# A helical minibinder at the N-terminus of a peptidase C39-like protein

The most distinctive residue of this site was the methionine that begins the target's chain, offering both an exposed backbone and a greasy side chain. The target was a peptidase C39-like domain-containing protein from Bacillota, possibly a single domain of it. The binder had 63 residues and met it with two helices and a loop.

Target sequence: MKYINQLEHRDIPYEHNLDHGGVPEEKRNVAAAGCGPSCLCMMVDALTLSTYELTDCLKLSNEVGANREIGTSLKILGPVVAEKFNLNYGETSDLNELKAHLAKGGLAIANSGGGREGYTGVFTHGGHYILVVSADDNEACILDPSYKEGKYEEPGRDGKARAVDGFVYCSLKVLAEDCANRTPSYYLFSRKH

Starting binder: MKLTKEEKEKIIKALAKIKFNNWPIKVLARGFGGKPNAEADKLDKILFKIDEAIDKIIEELSK

Backbone model:
Amino acid sequence: MKYINQLEHRDIPYEHNLDHGGVPEEKRNVAAAGCGPSCLCMMVDALTLSTYELTDCLKLSNEVGANREIGTSLKILGPVVAEKFNLNYGETSDLNELKAHLAKGGLAIANSGGGREGYTGVFTHGGHYILVVSADDNEACILDPSYKEGKYEEPGRDGKARAVDGFVYCSLKVLAEDCANRTPSYYLFSRKH
Amino acid sequence: MKLTKEEKEKIIKALAKIKFNNWPIKVLARGFGGKPNAEADKLDKILFKIDEAIDKIIEELSK
Repeated sequence: MKYINQLEHRDIPYEHNLDHGGVPEEKRNVAAAGCGPSCLCMMVDALTLSTYELTDCLKLSNEVGANREIGTSLKILGPVVAEKFNLNYGETSDLNELKAHLAKGGLAIANSGGGREGYTGVFTHGGHYILVVSADDNEACILDPSYKEGKYEEPGRDGKARAVDGFVYCSLKVLAEDCANRTPSYYLFSRKH
Repeated sequence: MKLTKEEKEKIIKALAKIKFNNWPIKVLARGFGGKPNAEADKLDKILFKIDEAIDKIIEELSK
């Protein structure tokens, strides 16, 4: 499957469907707003034999009105992509449901709200999507579409996540805490059997 | 004789661990940047079949 790093795609435009006082020009691109589409493309590439191109996912997002002022709504775009590729779609904020889903070979896109009063976000300060590809009893394995060297060594993040060869590992507790201020916390995808 | 509930759970857990350990292979076979690569395409098809077979075993044991 293909890893997509949104930070490499600043030159790819991504317009917002809803403009509440103007999204700055410098944020109308994949690097600033493309984490949802990046995770969806990686998810489709992982669960099917199809390659879902990022630009096609951006176009679909705009066609269905998913790119809101604060970012891509996976509540809107997630089920549309799942239907397009004949996948099961679900939502949960329950960590035990997430664990059971991953154990059966499903994938999840985690809806990290990150930072808030008294809490420093591990994956984001204010909102981000990451692809959870697997978990064992102790850790989640994550593909972060905004990975860069040093991201998980920022002040307040030390010891909570580690990057190994481009894969990010954190405890399920850390993942849940980073997503605790978003509902749903997790968007679920799996093959139909 | 049938597998016990405990035996099924142990097998499912072991299969889940195999899937967890296989994720580096799925990404590294194509490399970062997702460049066109005919060998990576062939490996992706084989890895997809392995992944699908594991899912079928888990589904069968979960009945």

All structures were predicted, and the effect of each change was inferred from those predictions, not measured. Each design was compared with the parent sequence, the best one up to that point.

## The target's N-terminus and Phe167

The variant with arginine in place of binder Lys26 looked like a far better binder in prediction. Lysine had made a backbone hydrogen bond with target Met1. Arginine kept it, reached target Ala46 and hydrogen-bonded to that backbone too, probably outweighing its new proximity to the target's positive Arg191. This became the parent sequence.

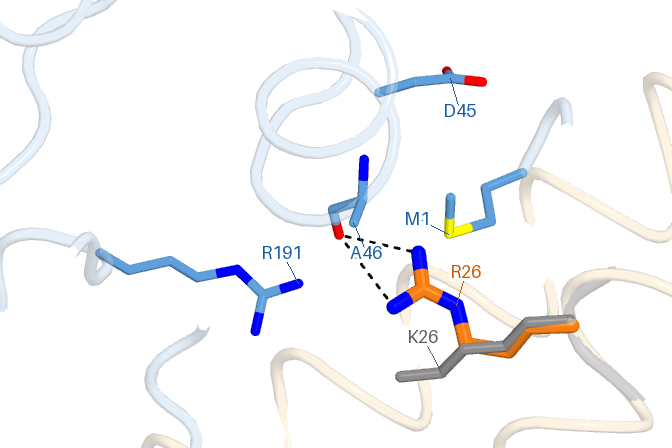
Arginine in place of Lys26 near target Met1, Asp45, Ala46 and Arg191, with the old side chain gray, the new one orange and target residues blue. These views use one predicted model apiece and draw its polar contacts as dashes; a bond that most other predictions lack is treated as absent in the text.

Glutamate in place of Asp44, alanine in place of Lys45 and aspartate in place of Glu52, all on the second helix, were together predicted to bind much more loosely. No reliable pose emerged. Asp44 had hydrogen-bonded to the backbone of target Met1, Lys45 had grazed target Leu49 and Glu52 had rested against target Arg191; their effects could not be separated.

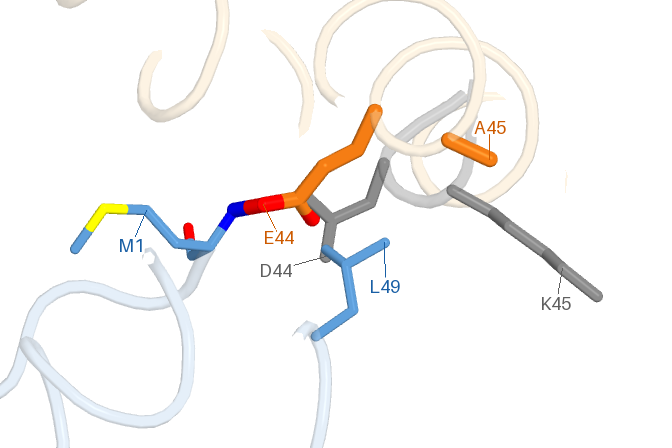
Glutamate in place of Asp44 and alanine in place of Lys45, with target Met1 and Leu49.

Carrying asparagine in place of first-helix Pro24, the modelled complex appeared far less stable, and its arrangement was uncertain. Proline had lain against target Phe167, whose aromatic face probably suited a nonpolar ring better than an amide.

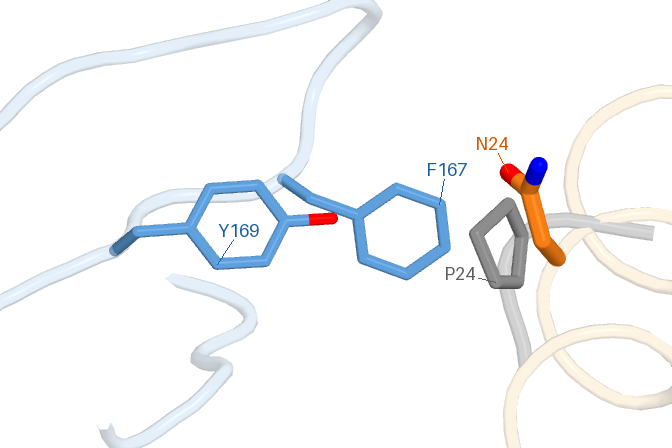
Asparagine in place of Pro24, with target Phe167 and Tyr169.

## The first helix and the strand around Val133

Tyrosines in place of Lys17 and Phe20, with phenylalanine in place of Val27, made for a much worse predicted binder, one that could not be placed with confidence. Lys17 had formed a salt bridge with target Asp136, Phe20 had covered the target's Ser134 to Asp136 stretch, and Val27 had nestled among target Met1, Leu143 and Phe167. Crowding was plausible, but no single change could be blamed.

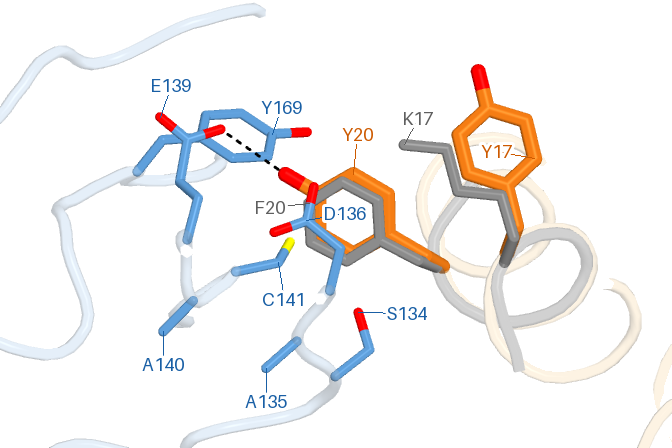
Tyrosines in place of Phe20 and Lys17, with target Ser134, Ala135, Asp136 and Tyr169.

Lysine in place of Phe20, tyrosine in place of Trp23 and serine in place of second-helix Asp51 strengthened the predicted association. Lys20 exchanged broad packing for a hydrogen bond to the backbone of target Ala135. Tyr23 kept most of tryptophan's nonpolar neighbors, added target Leu47 and moved the backbone hydrogen bond from target Val133 to Gly105. Ser51 replaced a salt bridge to target Arg191 with hydrogen bonds.

Elsewhere, binder Arg26 gained a bond to the backbone of target Asp45, while salt bridges to target Asp136 and Asp137 disappeared. The three changes shared the credit and entered the parent sequence together.

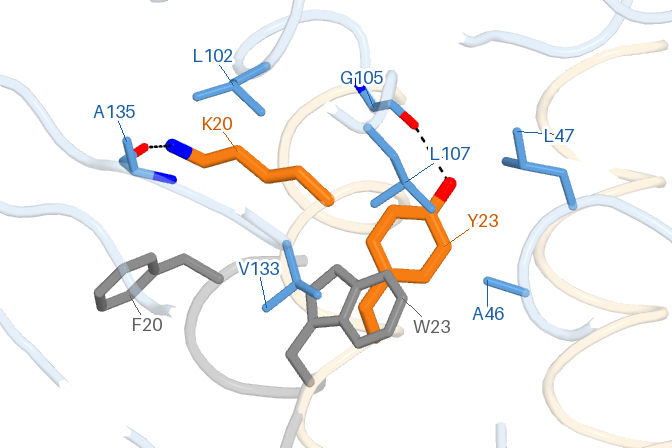
Tyrosine in place of Trp23 and lysine in place of Phe20, with target Leu47, Gly105, Val133 and Ala135.

Tyrosine in place of Lys20 was computed to be unfavorable. It preserved the hydrogen bond to target Ala135 and added packing against that residue and Ser134, so the contacts did not explain the decline.

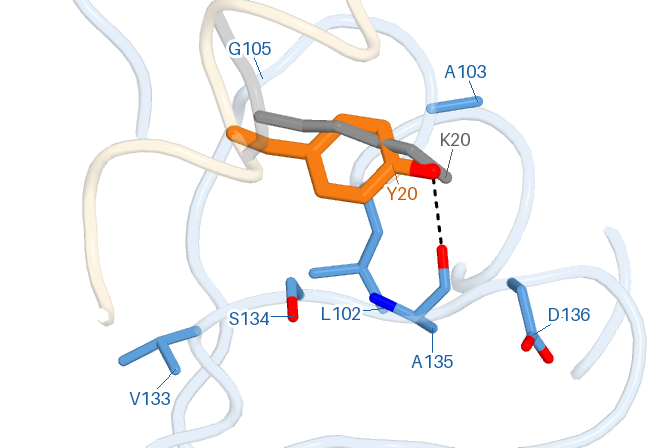
Tyrosine in place of Lys20, with target Ser134, Ala135 and Asp136.

## Nonpolar patches and the backbone at Asp45 and Ala46

The variant with glutamine in place of Val27, lysine in place of Leu28 and asparagine in place of Asp55 looked like a far worse binder in prediction, with no dependable pose. Val27 and Leu28 had both touched target Phe167, and Asp55 had paired with target Arg191. Polar groups on a greasy patch, the missing charge, or both could have been responsible.

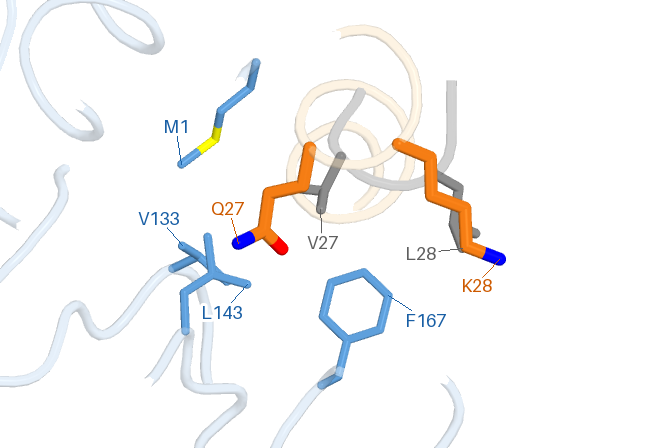
Glutamine in place of Val27 and lysine in place of Leu28, laid onto the earlier design's pose, with target Met1, Leu143 and Phe167.

Glutamine in place of Arg26 was flagged by the prediction as probably looser. It still touched target Met1 but lost the hydrogen bonds to the Met1, Asp45 and Ala46 backbones, and binder Ser51 lost its backbone bond to target Arg191. The shorter, neutral side chain apparently could not span the site.

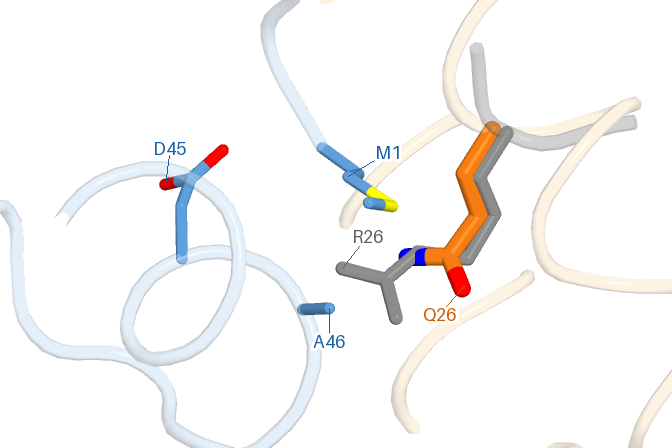
Glutamine in place of Arg26, with target Met1, Asp45 and Ala46.

Carrying serine in place of Ala16, glycine in place of Phe48 and aspartate in place of Ser51, the modelled complex appeared much less stable and had no well-defined arrangement. Ala16 had only brushed target Ala103 and Lys104, Phe48 had covered target Leu47, Thr48 and Leu49, and Ser51 had bonded to target Arg191. Glycine removes packing and tends to loosen helices, though its part was not isolated.

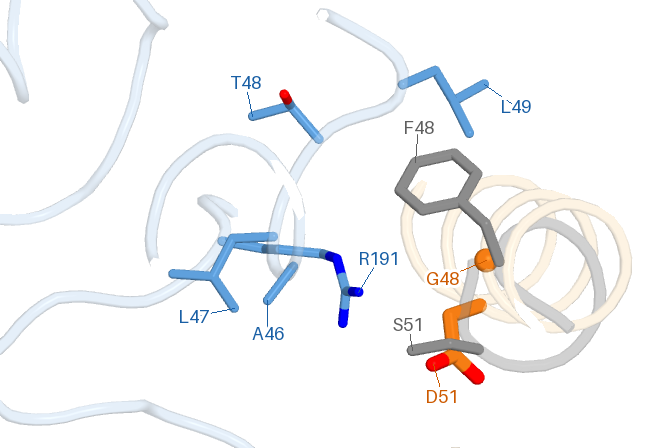
Glycine in place of Phe48 and aspartate in place of Ser51, with target Leu47, Thr48, Leu49 and Arg191.

Arginine in place of Phe48 made for a far worse predicted binder. It gained a salt bridge with target Asp45 and bonds to the target's Thr48 and Ser50 backbones, but of the ring's packing only that with target Leu49 survived. Binder Ser51 also lost its backbone bond to target Arg191. Polar contacts seemed a poor substitute for nonpolar cover.

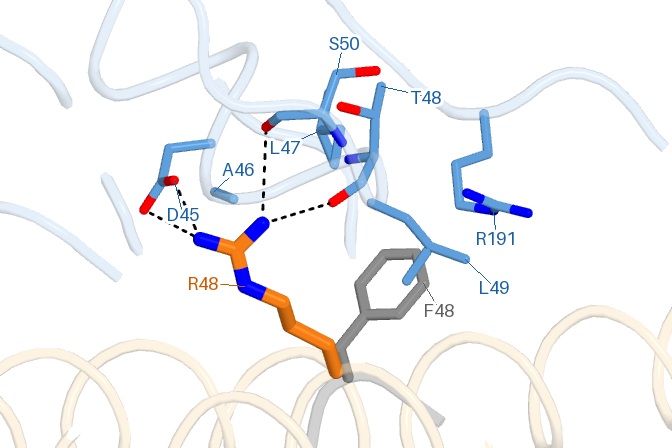
Arginine in place of Phe48, with target Asp45, Leu47, Thr48, Leu49 and Ser50.

Lysine in place of Arg26 greatly weakened the predicted association, leaving the binder's position uncertain. The charge was unchanged, which suggested that arginine's reach and its ability to bond to both the Asp45 and Ala46 backbones of the target were what counted.

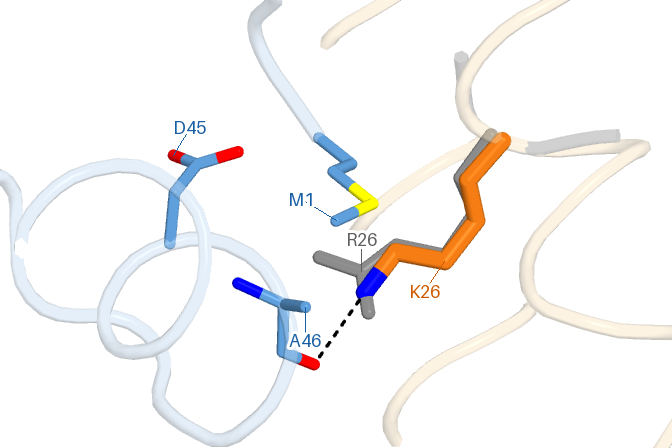
Lysine in place of Arg26, with target Met1, Asp45 and Ala46.

## Along the first helix and into the loop

Phenylalanine in place of Pro24 was computed to be strongly unfavorable. It kept contact with target Phe167 and reached target Asp165, but binder Lys20 and Tyr23 lost their bonds to the target's Ala135 and Gly105 backbones. The larger ring may have nudged the helix out of position.

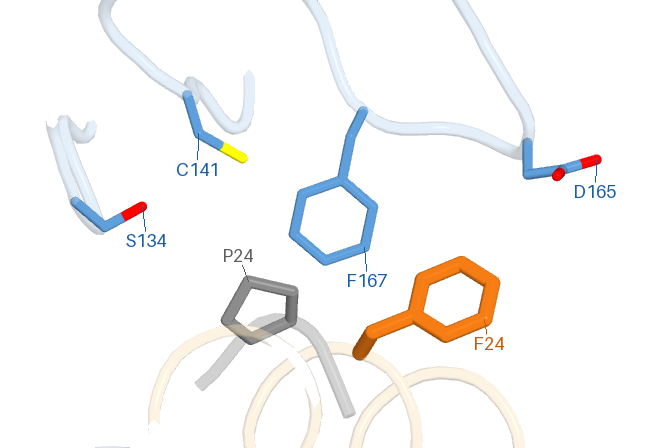
Phenylalanine in place of Pro24, with target Asp165 and Phe167.

The variant with proline in place of Lys19 looked like a much worse binder in prediction and found no convincing pose. Lysine had lain against target Gly105, near the like charge of target Arg191. Proline removed that charge but, lacking a backbone NH, probably distorted the helix.

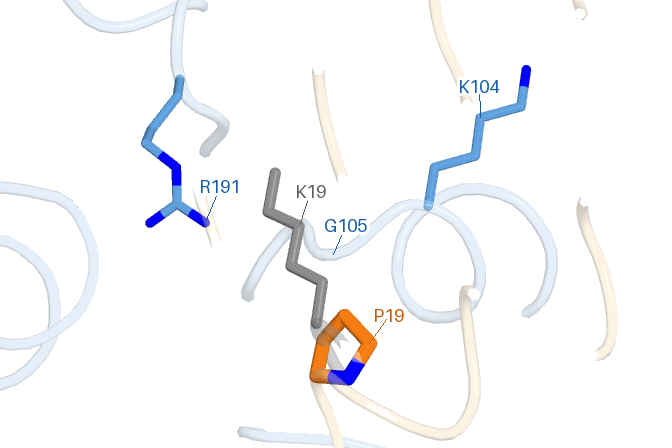
Proline in place of Lys19, with target Lys104, Gly105 and Arg191.

Alanine in place of Phe32, in the binder's loop, was flagged by the prediction as probably far looser, without a trustworthy pose. The ring had touched target Tyr3, Leu143, Asp165, Gly166 and Phe167, a surface that a methyl group could hardly fill.

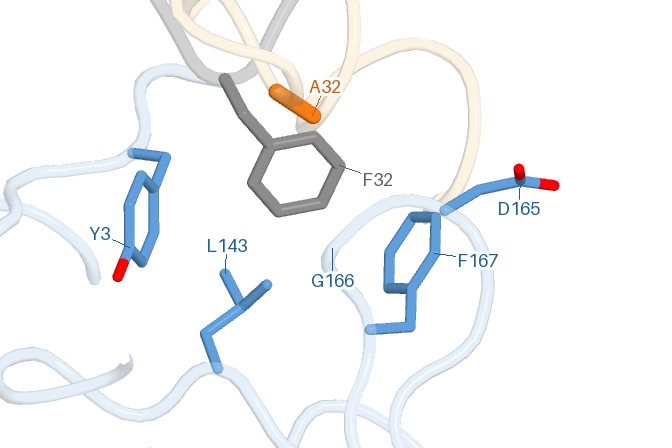
Alanine in place of Phe32, laid onto the earlier design's pose, with target Tyr3, Leu143 and Phe167.

Carrying lysine in place of Arg30, the modelled complex appeared more stable. Both side chains rested against target Met1, so the contacts offered no explanation. Lys30 joined the parent sequence.

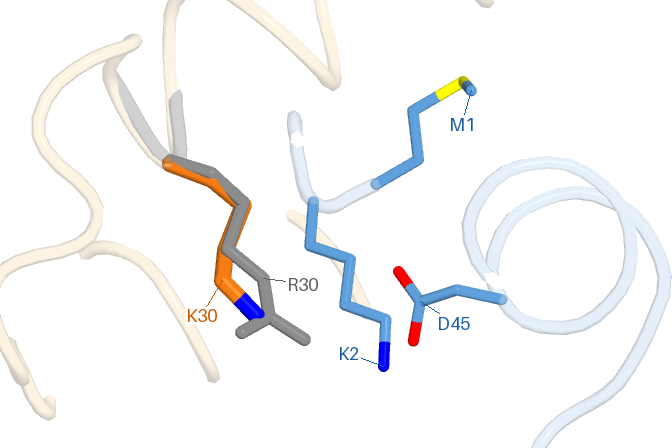
Lysine in place of Arg30, with target Met1, Lys2 and Asp45.

Arginine in place of Lys19, with isoleucines in place of Asn21 and Ala29, made for a far worse predicted binder. Arg19 added bonds to the target's Leu102 and Gly105 backbones, while neither isoleucine held a lasting target contact. Binder Lys20 gained a salt bridge with target Asp136 but lost its hold on target Ala103 and Ala135. The helix may have shifted, though the responsible change was unclear.

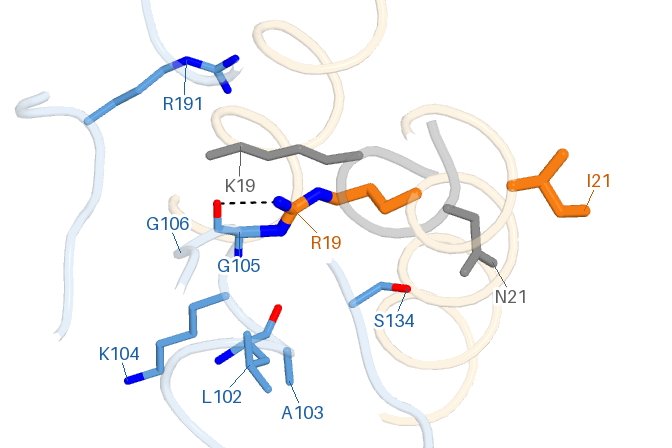
Arginine in place of Lys19 and isoleucine in place of Asn21, with target Leu102, Gly105 and Ser134.

Asparagine in place of Pro24, now in the updated parent sequence, greatly weakened the predicted association. It still touched target Phe167, while binder Lys20 slid from target Ala103 toward Ser134 and binder Arg26 neared the like charge of target Arg191. Together with the other changes here, this suggested that proline's compact shape helped seat the helix.

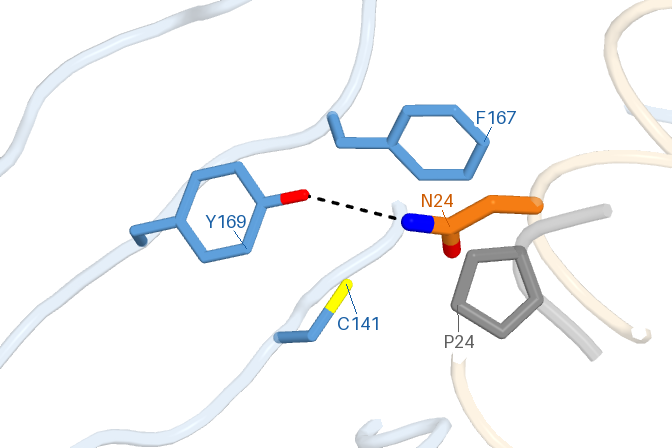
Asparagine in place of Pro24, with target Cys141, Phe167 and Tyr169.

## The whole interface

The best design carried Lys20, Tyr23, Arg26, Lys30 and Ser51. It was predicted to bind far better than the starting binder, with a confidently modelled interface.

Final binder: MKLTKEEKEKIIKALAKIKKNNYPIRVLAKGFGGKPNAEADKLDKILFKISEAIDKIIEELSK

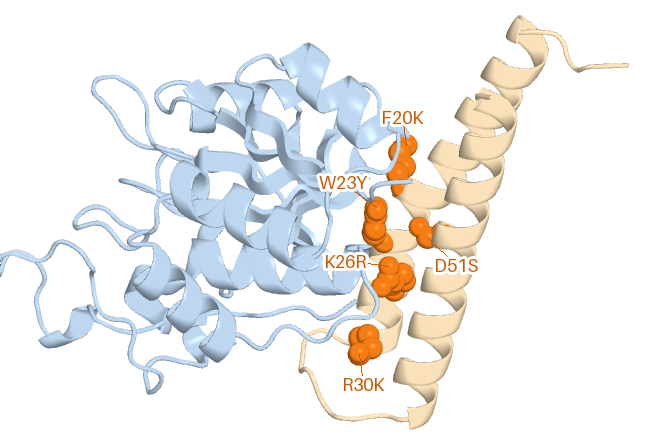
The final complex, with the target pale blue, the binder pale orange and side chains differing from the start as orange spheres.

The predictions favored arginine at binder position 26, bonding to the target's backbone at Met1, Asp45 and Ala46. They favored proline at 24 against target Phe167, and phenylalanines at 32 and 48 over the target's Tyr3/Leu143/Phe167 and Leu47/Leu49 patches. Lysine was preferred to tyrosine at 20 and to arginine at 30, for unclear reasons.

Other binder positions were changed only in groups, so their support was weaker: Tyr23 against target Leu107 and Val133, nonpolar Val27 and Leu28 at target Phe167, Asp44 at target Met1, and Ser51 and Asp55 at target Arg191.

The predictions argued against shrinking or charging the aromatic anchors, replacing Arg26 with lysine or glutamine, putting a bulky or polar side chain at 24, and introducing proline at 19. Added salt bridges were no guarantee of better predicted binding when existing packing or backbone hydrogen bonds were lost.